Substitutions in a minibinder against a polymerase beta nucleotidyltransferase domain-containing protein

Our target is a polymerase beta nucleotidyltransferase domain-containing protein.

Target sequence: MGTILDLLKDYLEGRKDVAFAFLFGSAARGKLRKEGDLDIAVYFWPEKDIEWEAFDRRYKGESSIALDLEGLLKKEVDLVVLNRARAVLADEIVRKGKPIIIKDRGIFMNFLCIVSDEAEYVRNWFETYYRERRIASNR

Starting minibinder, 68 residues: MSRRELLRQIVADSEQIMRAAGPIENPAREILLGAEELDPEWEEILVRANRIRRLAGRNKRIAERLLQ

The predicted pose of the binder on its target:
Amino acid sequence: MGTILDLLKDYLEGRKDVAFAFLFGSAARGKLRKEGDLDIAVYFWPEKDIEWEAFDRRYKGESSIALDLEGLLKKEVDLVVLNRARAVLADEIVRKGKPIIIKDRGIFMNFLCIVSDEAEYVRNWFETYYRERRIASNR
Amino acid sequence: MSRRELLRQIVADSEQIMRAAGPIENPAREILLGAEELDPEWEEILVRANRIRRLAGRNKRIAERLLQ
């Protein structure tokens, strides 16, 4: 029997609709408990350009991926669709997660650059906001 | 300096920044394309250089529109 990662690689490599995928959360850090959920993120092939924050977009494979993996692994799977994930979450997944497959590194690197840029903007806004609030309360 | 002179300086500075960022971004992209496994340090270099180039490009385009 291969590792969980090997099973994930075999399954996702066989799909035609996923361009890259990551394992994230506790499993990616080597801390998966026997009864813990698996956190899986997938990026579906865009039709023309990078698709990101396409909040209304649904992909045909979303349900089948989650169900197939739960059956294969006998674990609950939380699936994140990177094509519409928020910047900070998407950036954290691709930077701190473990790659399962990357079928096109060019598309992945373009996504990485875009979400990292947006996540840094969001983080800087929150840091400034909380600093101003903390200073005002510590007067 | 006049408004037009300042805008021309922004275009020139932006072009210089893009020329500086490209030689960092392009090799980082090539290393990551050829690597057996992704390297977080090269990913960070790629991301930073790309951001610098894109921001300079945006500033250049804004200044060019204002010159027209």
């Amino acid at each position: 029997m291969g590792t969980i990662l090997d099973l994930l690689k075999d399954y996702l490599e066989g799909r035609k609709d996923v361009a890259f995928a990551f394992l994230f959360g506790s499993a990616a850090r080597g801390k998966l408990r026997k009864e813990g959920d698996l956190d899986i993120a997938v990026y579906f092939w865009p039709e023309k350009d990078i698709e990101w924050e396409a909040f209304d977009r649904r992909y045909k494979g979303e349900s089948s991926i989650a169900l197939d993996l739960e059956g294969l692994l006998k674990k609950e799977v939380d699936l994140v669709v990177l094509n519409r994930a928020r910047a900070v979450l998407a950036d954290e997944i691709v930077r701190k997660g473990k790659p399962i497959i990357i079928k096109d590194r060019g598309i992945f690197m373009n996504f990485l650059c875009i979400v990292s840029d947006e996540a840094e903007y969001v983080r800087n806004w929150f840091e400034t906001y909380y600093r101003e609030r903390r200073i005002a309360s510590n007067r | 300096m006049s408004r037009r002179e300042l805008l021309r300086q922004i275009v020139a500075d932006s072009e210089q920044i893009m020329r500086a960022a490209g030689p960092i971004e392009n090799p980082a992209r090539e290393i990551l394309l050829g690597a057996e496994e992704l390297d977080p340090e090269w990913e960070e270099i790629l991301v930073r250089a790309n951001r610098i180039r894109r921001l300079a490009g945006r500033n250049k385009r804004i200044a060019e529109r204002l010159l027209q």

Every structure and binding effect described here comes from computational prediction, and none has been measured.

Step 1. Introduce V47D into the starting design, our first parent, and what you get is a large decline in predicted binding. V47 sits on the binder's second helix, where it rests against the target's L112, C113 and S116. With aspartate there, the binder can no longer be placed reliably on the target, so we have no new contacts to inspect. The likely trouble is that a carboxylate gives up favorable interactions with water when it is buried, and this largely nonpolar patch offers little in return. We keep the parent.

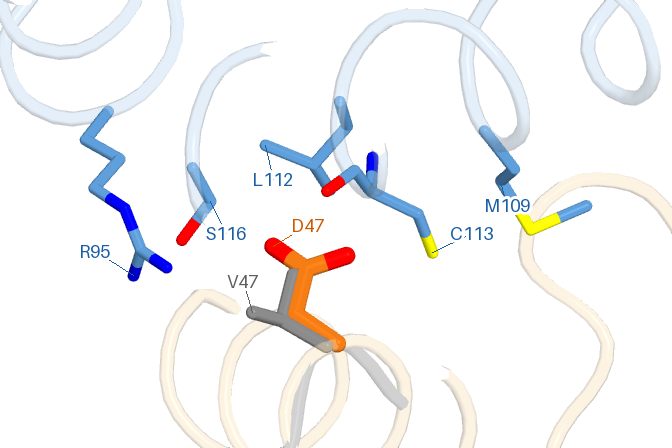
V47D laid onto the parent's pose near target R95, M109, L112, C113 and S116, with the old side chain in gray, the new one in orange and the target's residues in blue. Here and below, any dashes link polar atoms that lie close in one sampled model; the text goes by what most predictions agree on, which may be fewer bonds.

Step 2. The R51E variant is predicted to bind the target far worse than the parent does. R51, one turn further along the binder's second helix, hydrogen-bonds to target S116 and forms salt bridges with target D117 and E120. The variant has no dependable bound arrangement. Reversing the charge would put an acid opposite acids, so we can infer that attraction gives way to repulsion. The arginine stays.

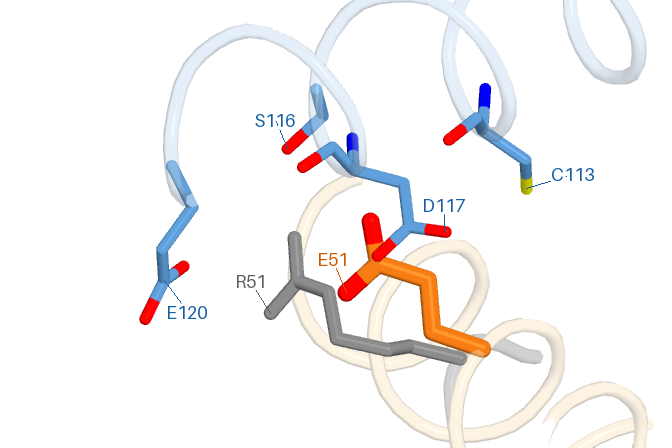
R51E laid onto the parent's pose, with target C113, S116, D117 and E120.

Step 3. Next comes Q16E/E43M, predicted to bind far more tightly than the parent. Binder position 16, on the first helix, makes no lasting contact with the target before or after. On the second helix, E43 lies against target L112, and the methionine that replaces it reaches target F108 as well. A flexible, nonpolar side chain should suit those hydrophobic neighbors better than a charged one. That makes E43M the more plausible contributor, although neither substitution is tested alone. Both go forward into the new parent.

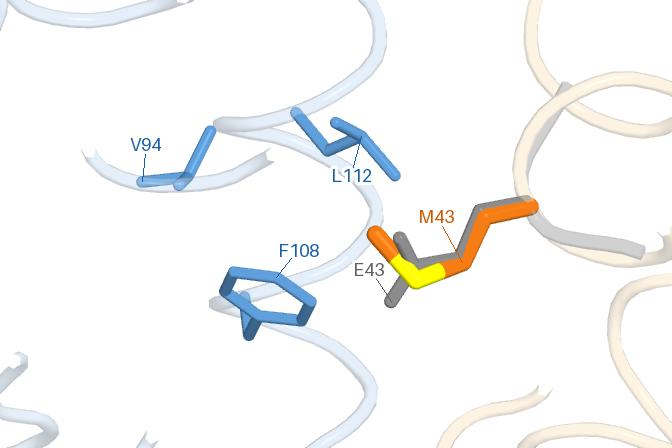
E43M with target V94, F108 and L112.

Step 4. Variant R29N, modelled against the target, shows a loss in affinity. In the parent, R29 on the first helix leans on target M109 and donates a hydrogen bond to target N110. Asparagine only grazes M109, and the hydrogen bond is gone. Its amide can form such bonds, but it is probably too short to make this one. We leave the parent as it is.

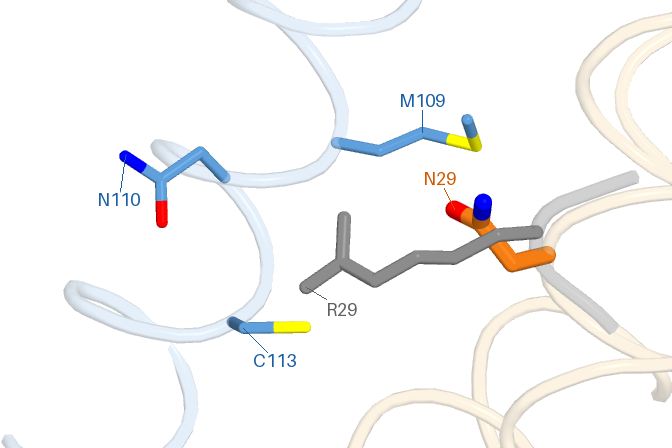
R29N with target M109, N110 and C113.

Step 5. For E44R/L46A, predicted binding deteriorates sharply relative to the parent. Both positions are on the binder's second helix: E44 forms a salt bridge with target R95, while L46 covers target M109 and C113. The variant cannot be positioned with any certainty. We have two reasonable suspects, a positive charge now facing another positive charge and a gap where leucine has shrunk to alanine. This step cannot separate them, and neither substitution is kept.

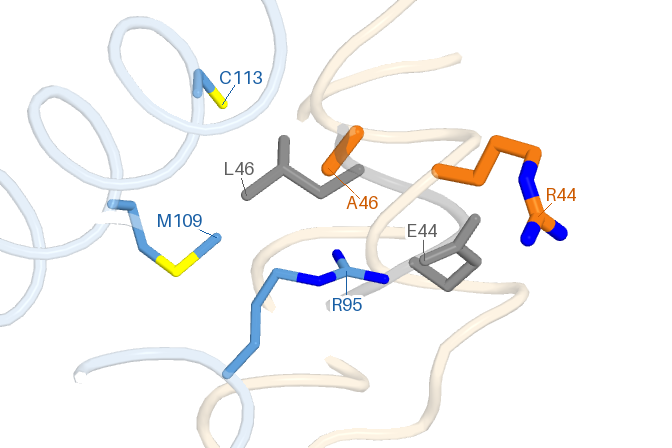
E44R/L46A with target R95, M109 and C113.

Step 6. The binder is modified through R29A, and its computed affinity for the target falls. Alanine still sits against target M109, as the arginine does, but a methyl group cannot hydrogen-bond to target N110. This suggests that touching M109 is only part of the job at this position, and that the polar tip of the arginine matters too. The parent is unchanged.

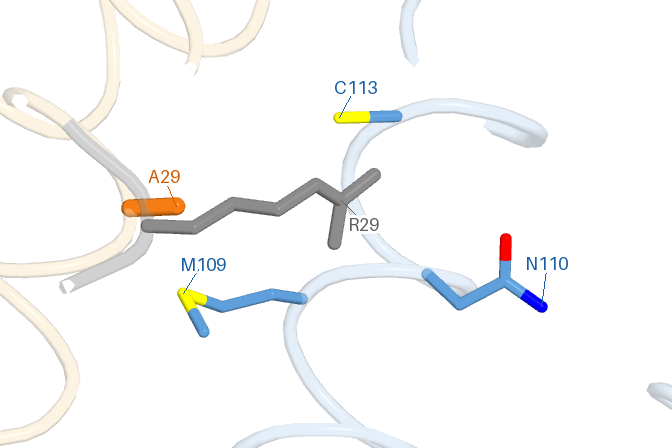
R29A with target M109, N110 and C113.

Step 7. Introduce R29D and you get a steep decline in predicted binding. Where the parent's arginine engages target M109 and N110, the aspartate variant yields no trustworthy picture of the complex. Aspartate is short and negatively charged, and its side chain normally donates no hydrogen bond, so it presumably supplies none of what arginine offers here. We set it aside.

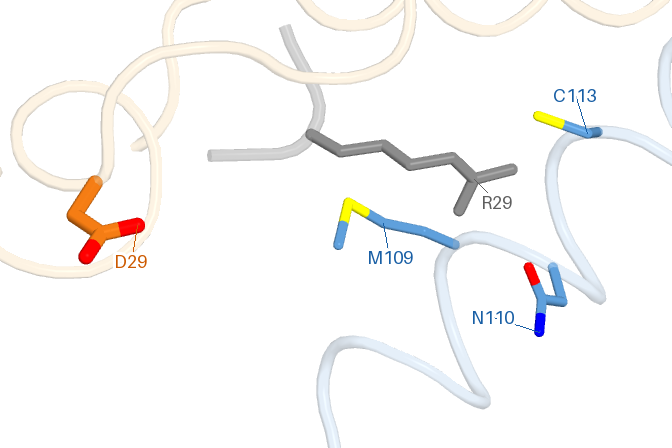
R29D laid onto the parent's pose, with target M109, N110 and C113.

Step 8. The R29E variant is expected to bind the target worse than the parent. Glutamate just brushes target M109 and lacks arginine's hydrogen bond to target N110. Neutral and acidic replacements have now both fallen short, which points to the loss of a long hydrogen-bond donor as their shared problem. The contacts do not tell us why aspartate costs more than glutamate. The binder keeps R29.

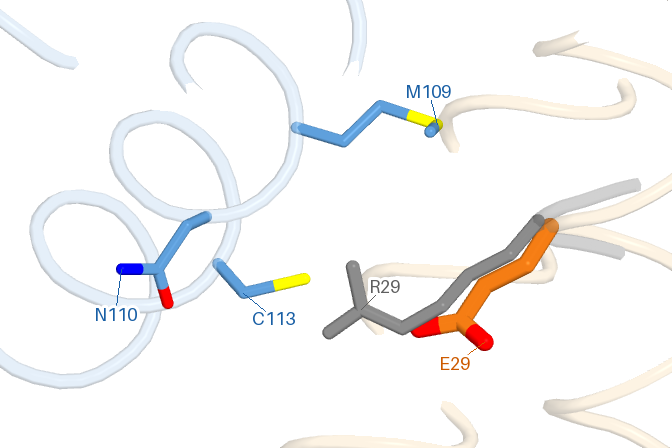
R29E with target M109, N110 and C113.

Step 9. Now take V47G, predicted to bind far more loosely than the parent. In this parent the valine nestles against target L112 and S116, and with glycine no reliable placement emerges. Glycine removes the side chain altogether and also tends to destabilize helices. Taken with V47D, this suggests that the position needs nonpolar bulk, and that simply being uncharged is not enough. Valine remains.

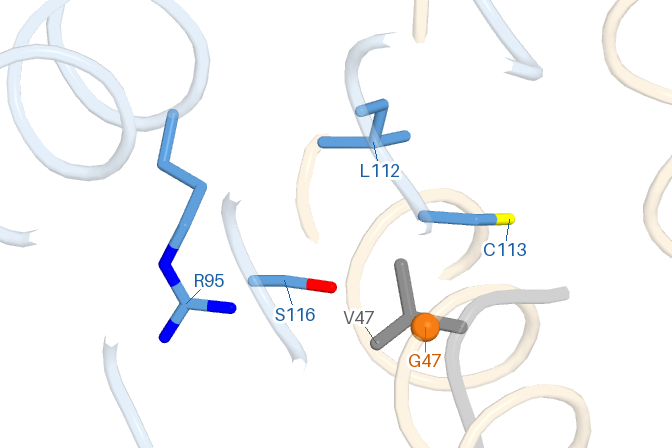
V47G with target R95, L112, C113 and S116.

Step 10. Variant M43Y, set against the target, gives a loss in predicted affinity. Tyrosine touches target F108 and L112 just as methionine does, and binder V47 even picks up a contact with target C113, so the contacts do not explain the result. Perhaps a rigid ring with a polar hydroxyl fits this patch less comfortably than a pliable methionine. We stay with the parent.

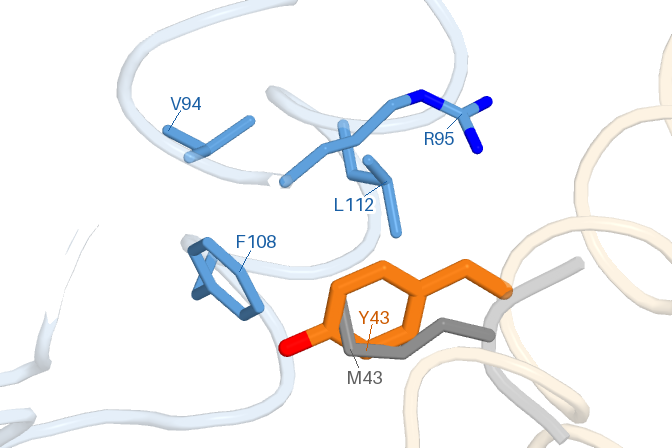
M43Y with target V94, R95, F108 and L112.

Step 11. With L33Q, predicted binding improves relative to the parent. L33, on the binder's first helix, presses against target R105 and M109, whereas glutamine makes only glancing contact with target R105, G106 and M109. Lighter contact is no obvious reason for a gain. One possibility is that a polar amide is better suited than leucine to a spot beside the target's charged R105. This variant becomes the parent.

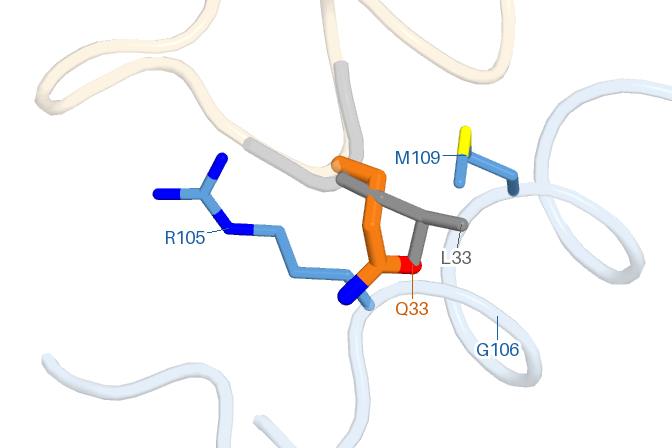
L33Q with target R105, G106 and M109.

Step 12. We modify the binder through N50Y, and its modelled affinity rises. N50, on the binder's second helix, touches only target C113. Tyrosine keeps that contact and extends to target D117. The broad ring probably helps by covering a stretch of the target helix that asparagine is too small to span. We carry N50Y forward.

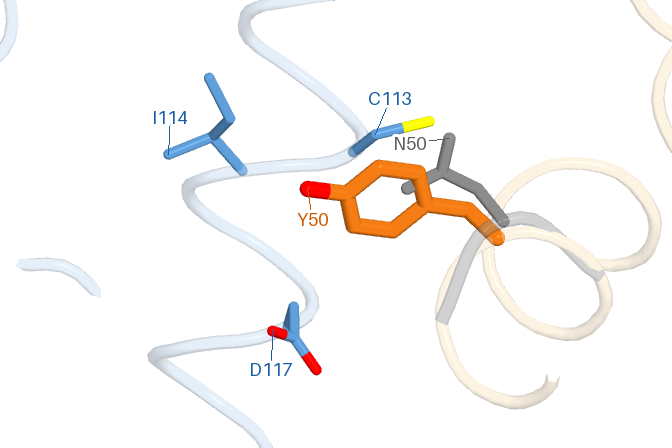
N50Y with target C113, I114 and D117.

Step 13. Introduce G34E and what you get is essentially no shift in predicted binding. Position 34 belongs to the binder's first helix, and neither glycine nor glutamate holds a contact with the target. Even a large change in size and charge can apparently pass unnoticed when the side chain has no partner across the interface. The parent keeps its glycine.

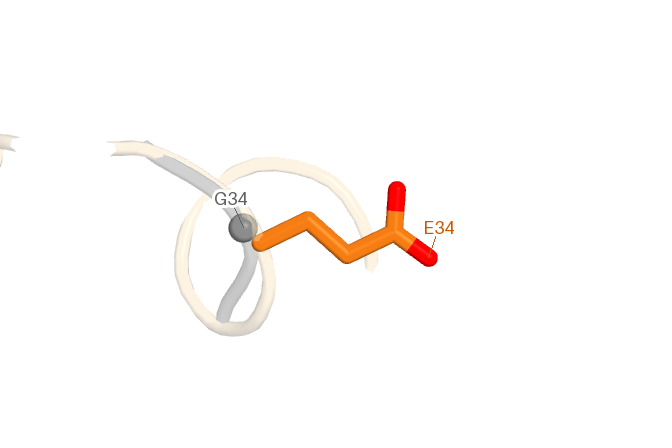
G34E, with no target residue close enough to be drawn.

Step 14. The M43F/E44R/Y50N variant is predicted to bind the target far worse. In the parent, M43 lies against target R95, F108 and L112, E44 pairs with target R95, and Y50 spans target C113 and D117. The variant's bound position is too uncertain to read. Y50N undoes a predicted gain, E44R again sets arginine against arginine, and M43F puts a rigid ring in place of a flexible chain. Both variants containing E44R fare badly, but it never appears alone, so we cannot assign it the blame. None of the three is kept.

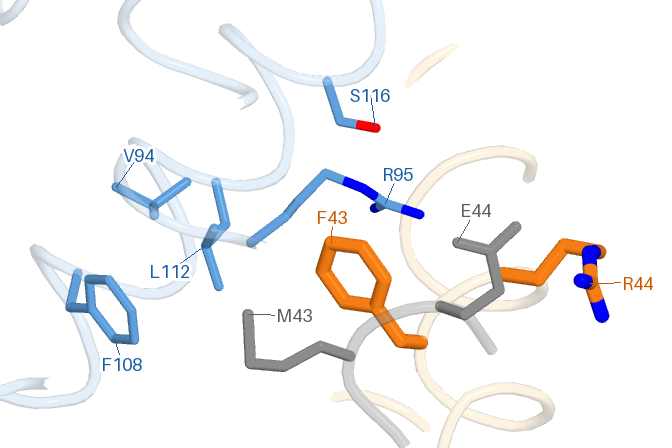
M43F/E44R with target V94, R95, F108, L112 and S116.

Step 15. Consider P27T/G34E/R58G, predicted to bind more tightly than the parent. Positions 27 and 34 lie on the binder's first helix and position 58 on its second. None has a persistent contact with the target before or after, so the contacts leave this gain unexplained. An effect on the binder's shape or overall charge is conceivable. G34E alone makes no appreciable difference in this same parent, which suggests that the gain needs at least one of the other substitutions. All three enter the new parent.

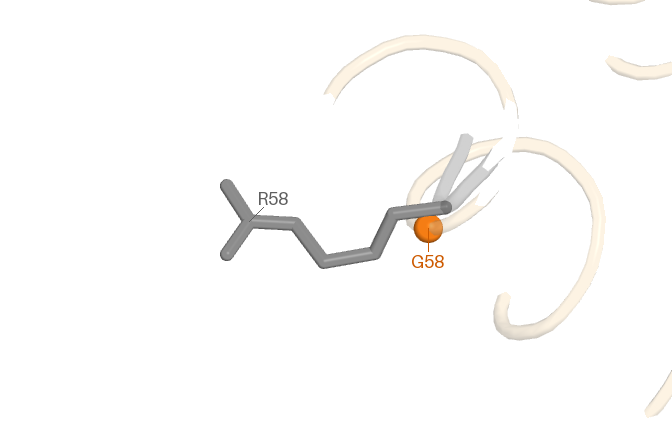
R58G, with no target residue close enough to be drawn.

Step 16. Variant L38I/Y50T, modelled against the target, shows a loss in affinity. L38, in the loop between the binder's helices, fits against target I102, R105 and F108; isoleucine, which branches closer to the backbone, loses F108. At binder position 50, threonine retains target C113 but no longer reaches target D117. Each substitution gives up some coverage, and either or both could account for the decline. We keep the parent.

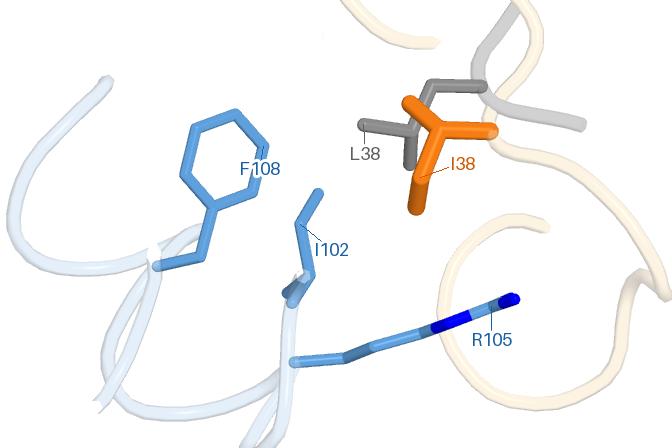
L38I with target I102, R105 and F108.

The best design overall is therefore the one from step 15, which carries Q16E/P27T/L33Q/G34E/E43M/N50Y/R58G. It is predicted to bind far better than the starting design, and its interface is modelled with confidence.

Final sequence: MSRRELLRQIVADSEEIMRAAGPIENTAREILQEAEELDPEWMEILVRAYRIRRLAGGNKRIAERLLQ

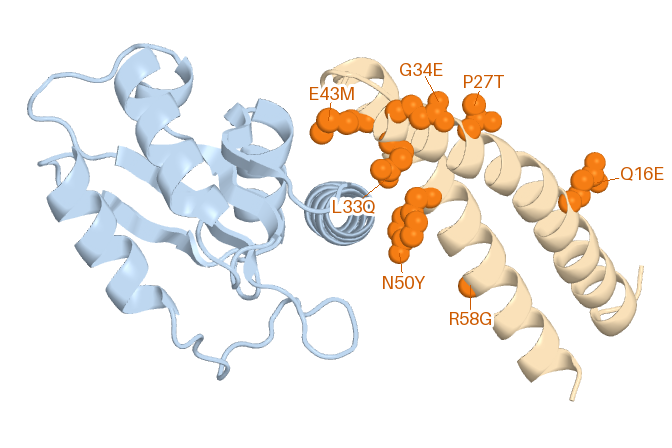
The whole final complex, with the target in pale blue, the binder in pale orange and the side chains that differ from the start as orange spheres.

So what does this target want from a binder? At the center, the predictions favor nonpolar side chains over the target's F108, M109, L112 and C113. The binder supplies these through M43, L46 and V47 on its second helix and L38 in its loop. Flexible methionine is preferred to tyrosine at binder position 43, while at position 50 tyrosine is preferred to asparagine, probably because it reaches from target C113 to D117.

Around that center, the predictions favor complementary charges and hydrogen bonds. Binder R51 and R54 pair with target D117, binder E44 pairs with target R95, and binder R29 reaches target N110 as none of its tested replacements is seen to do. Binder L32, A35 and E36 hold target R105 through backbone hydrogen bonds, and beside them, at binder position 33, glutamine does better than leucine.

The predictions argue against an acid at binder position 51, aspartate or glycine at 47, and shorter or acidic side chains at 29. They also give reason for caution with E44R, L46A, M43F, L38I and Y50T, although these are seen only in combinations.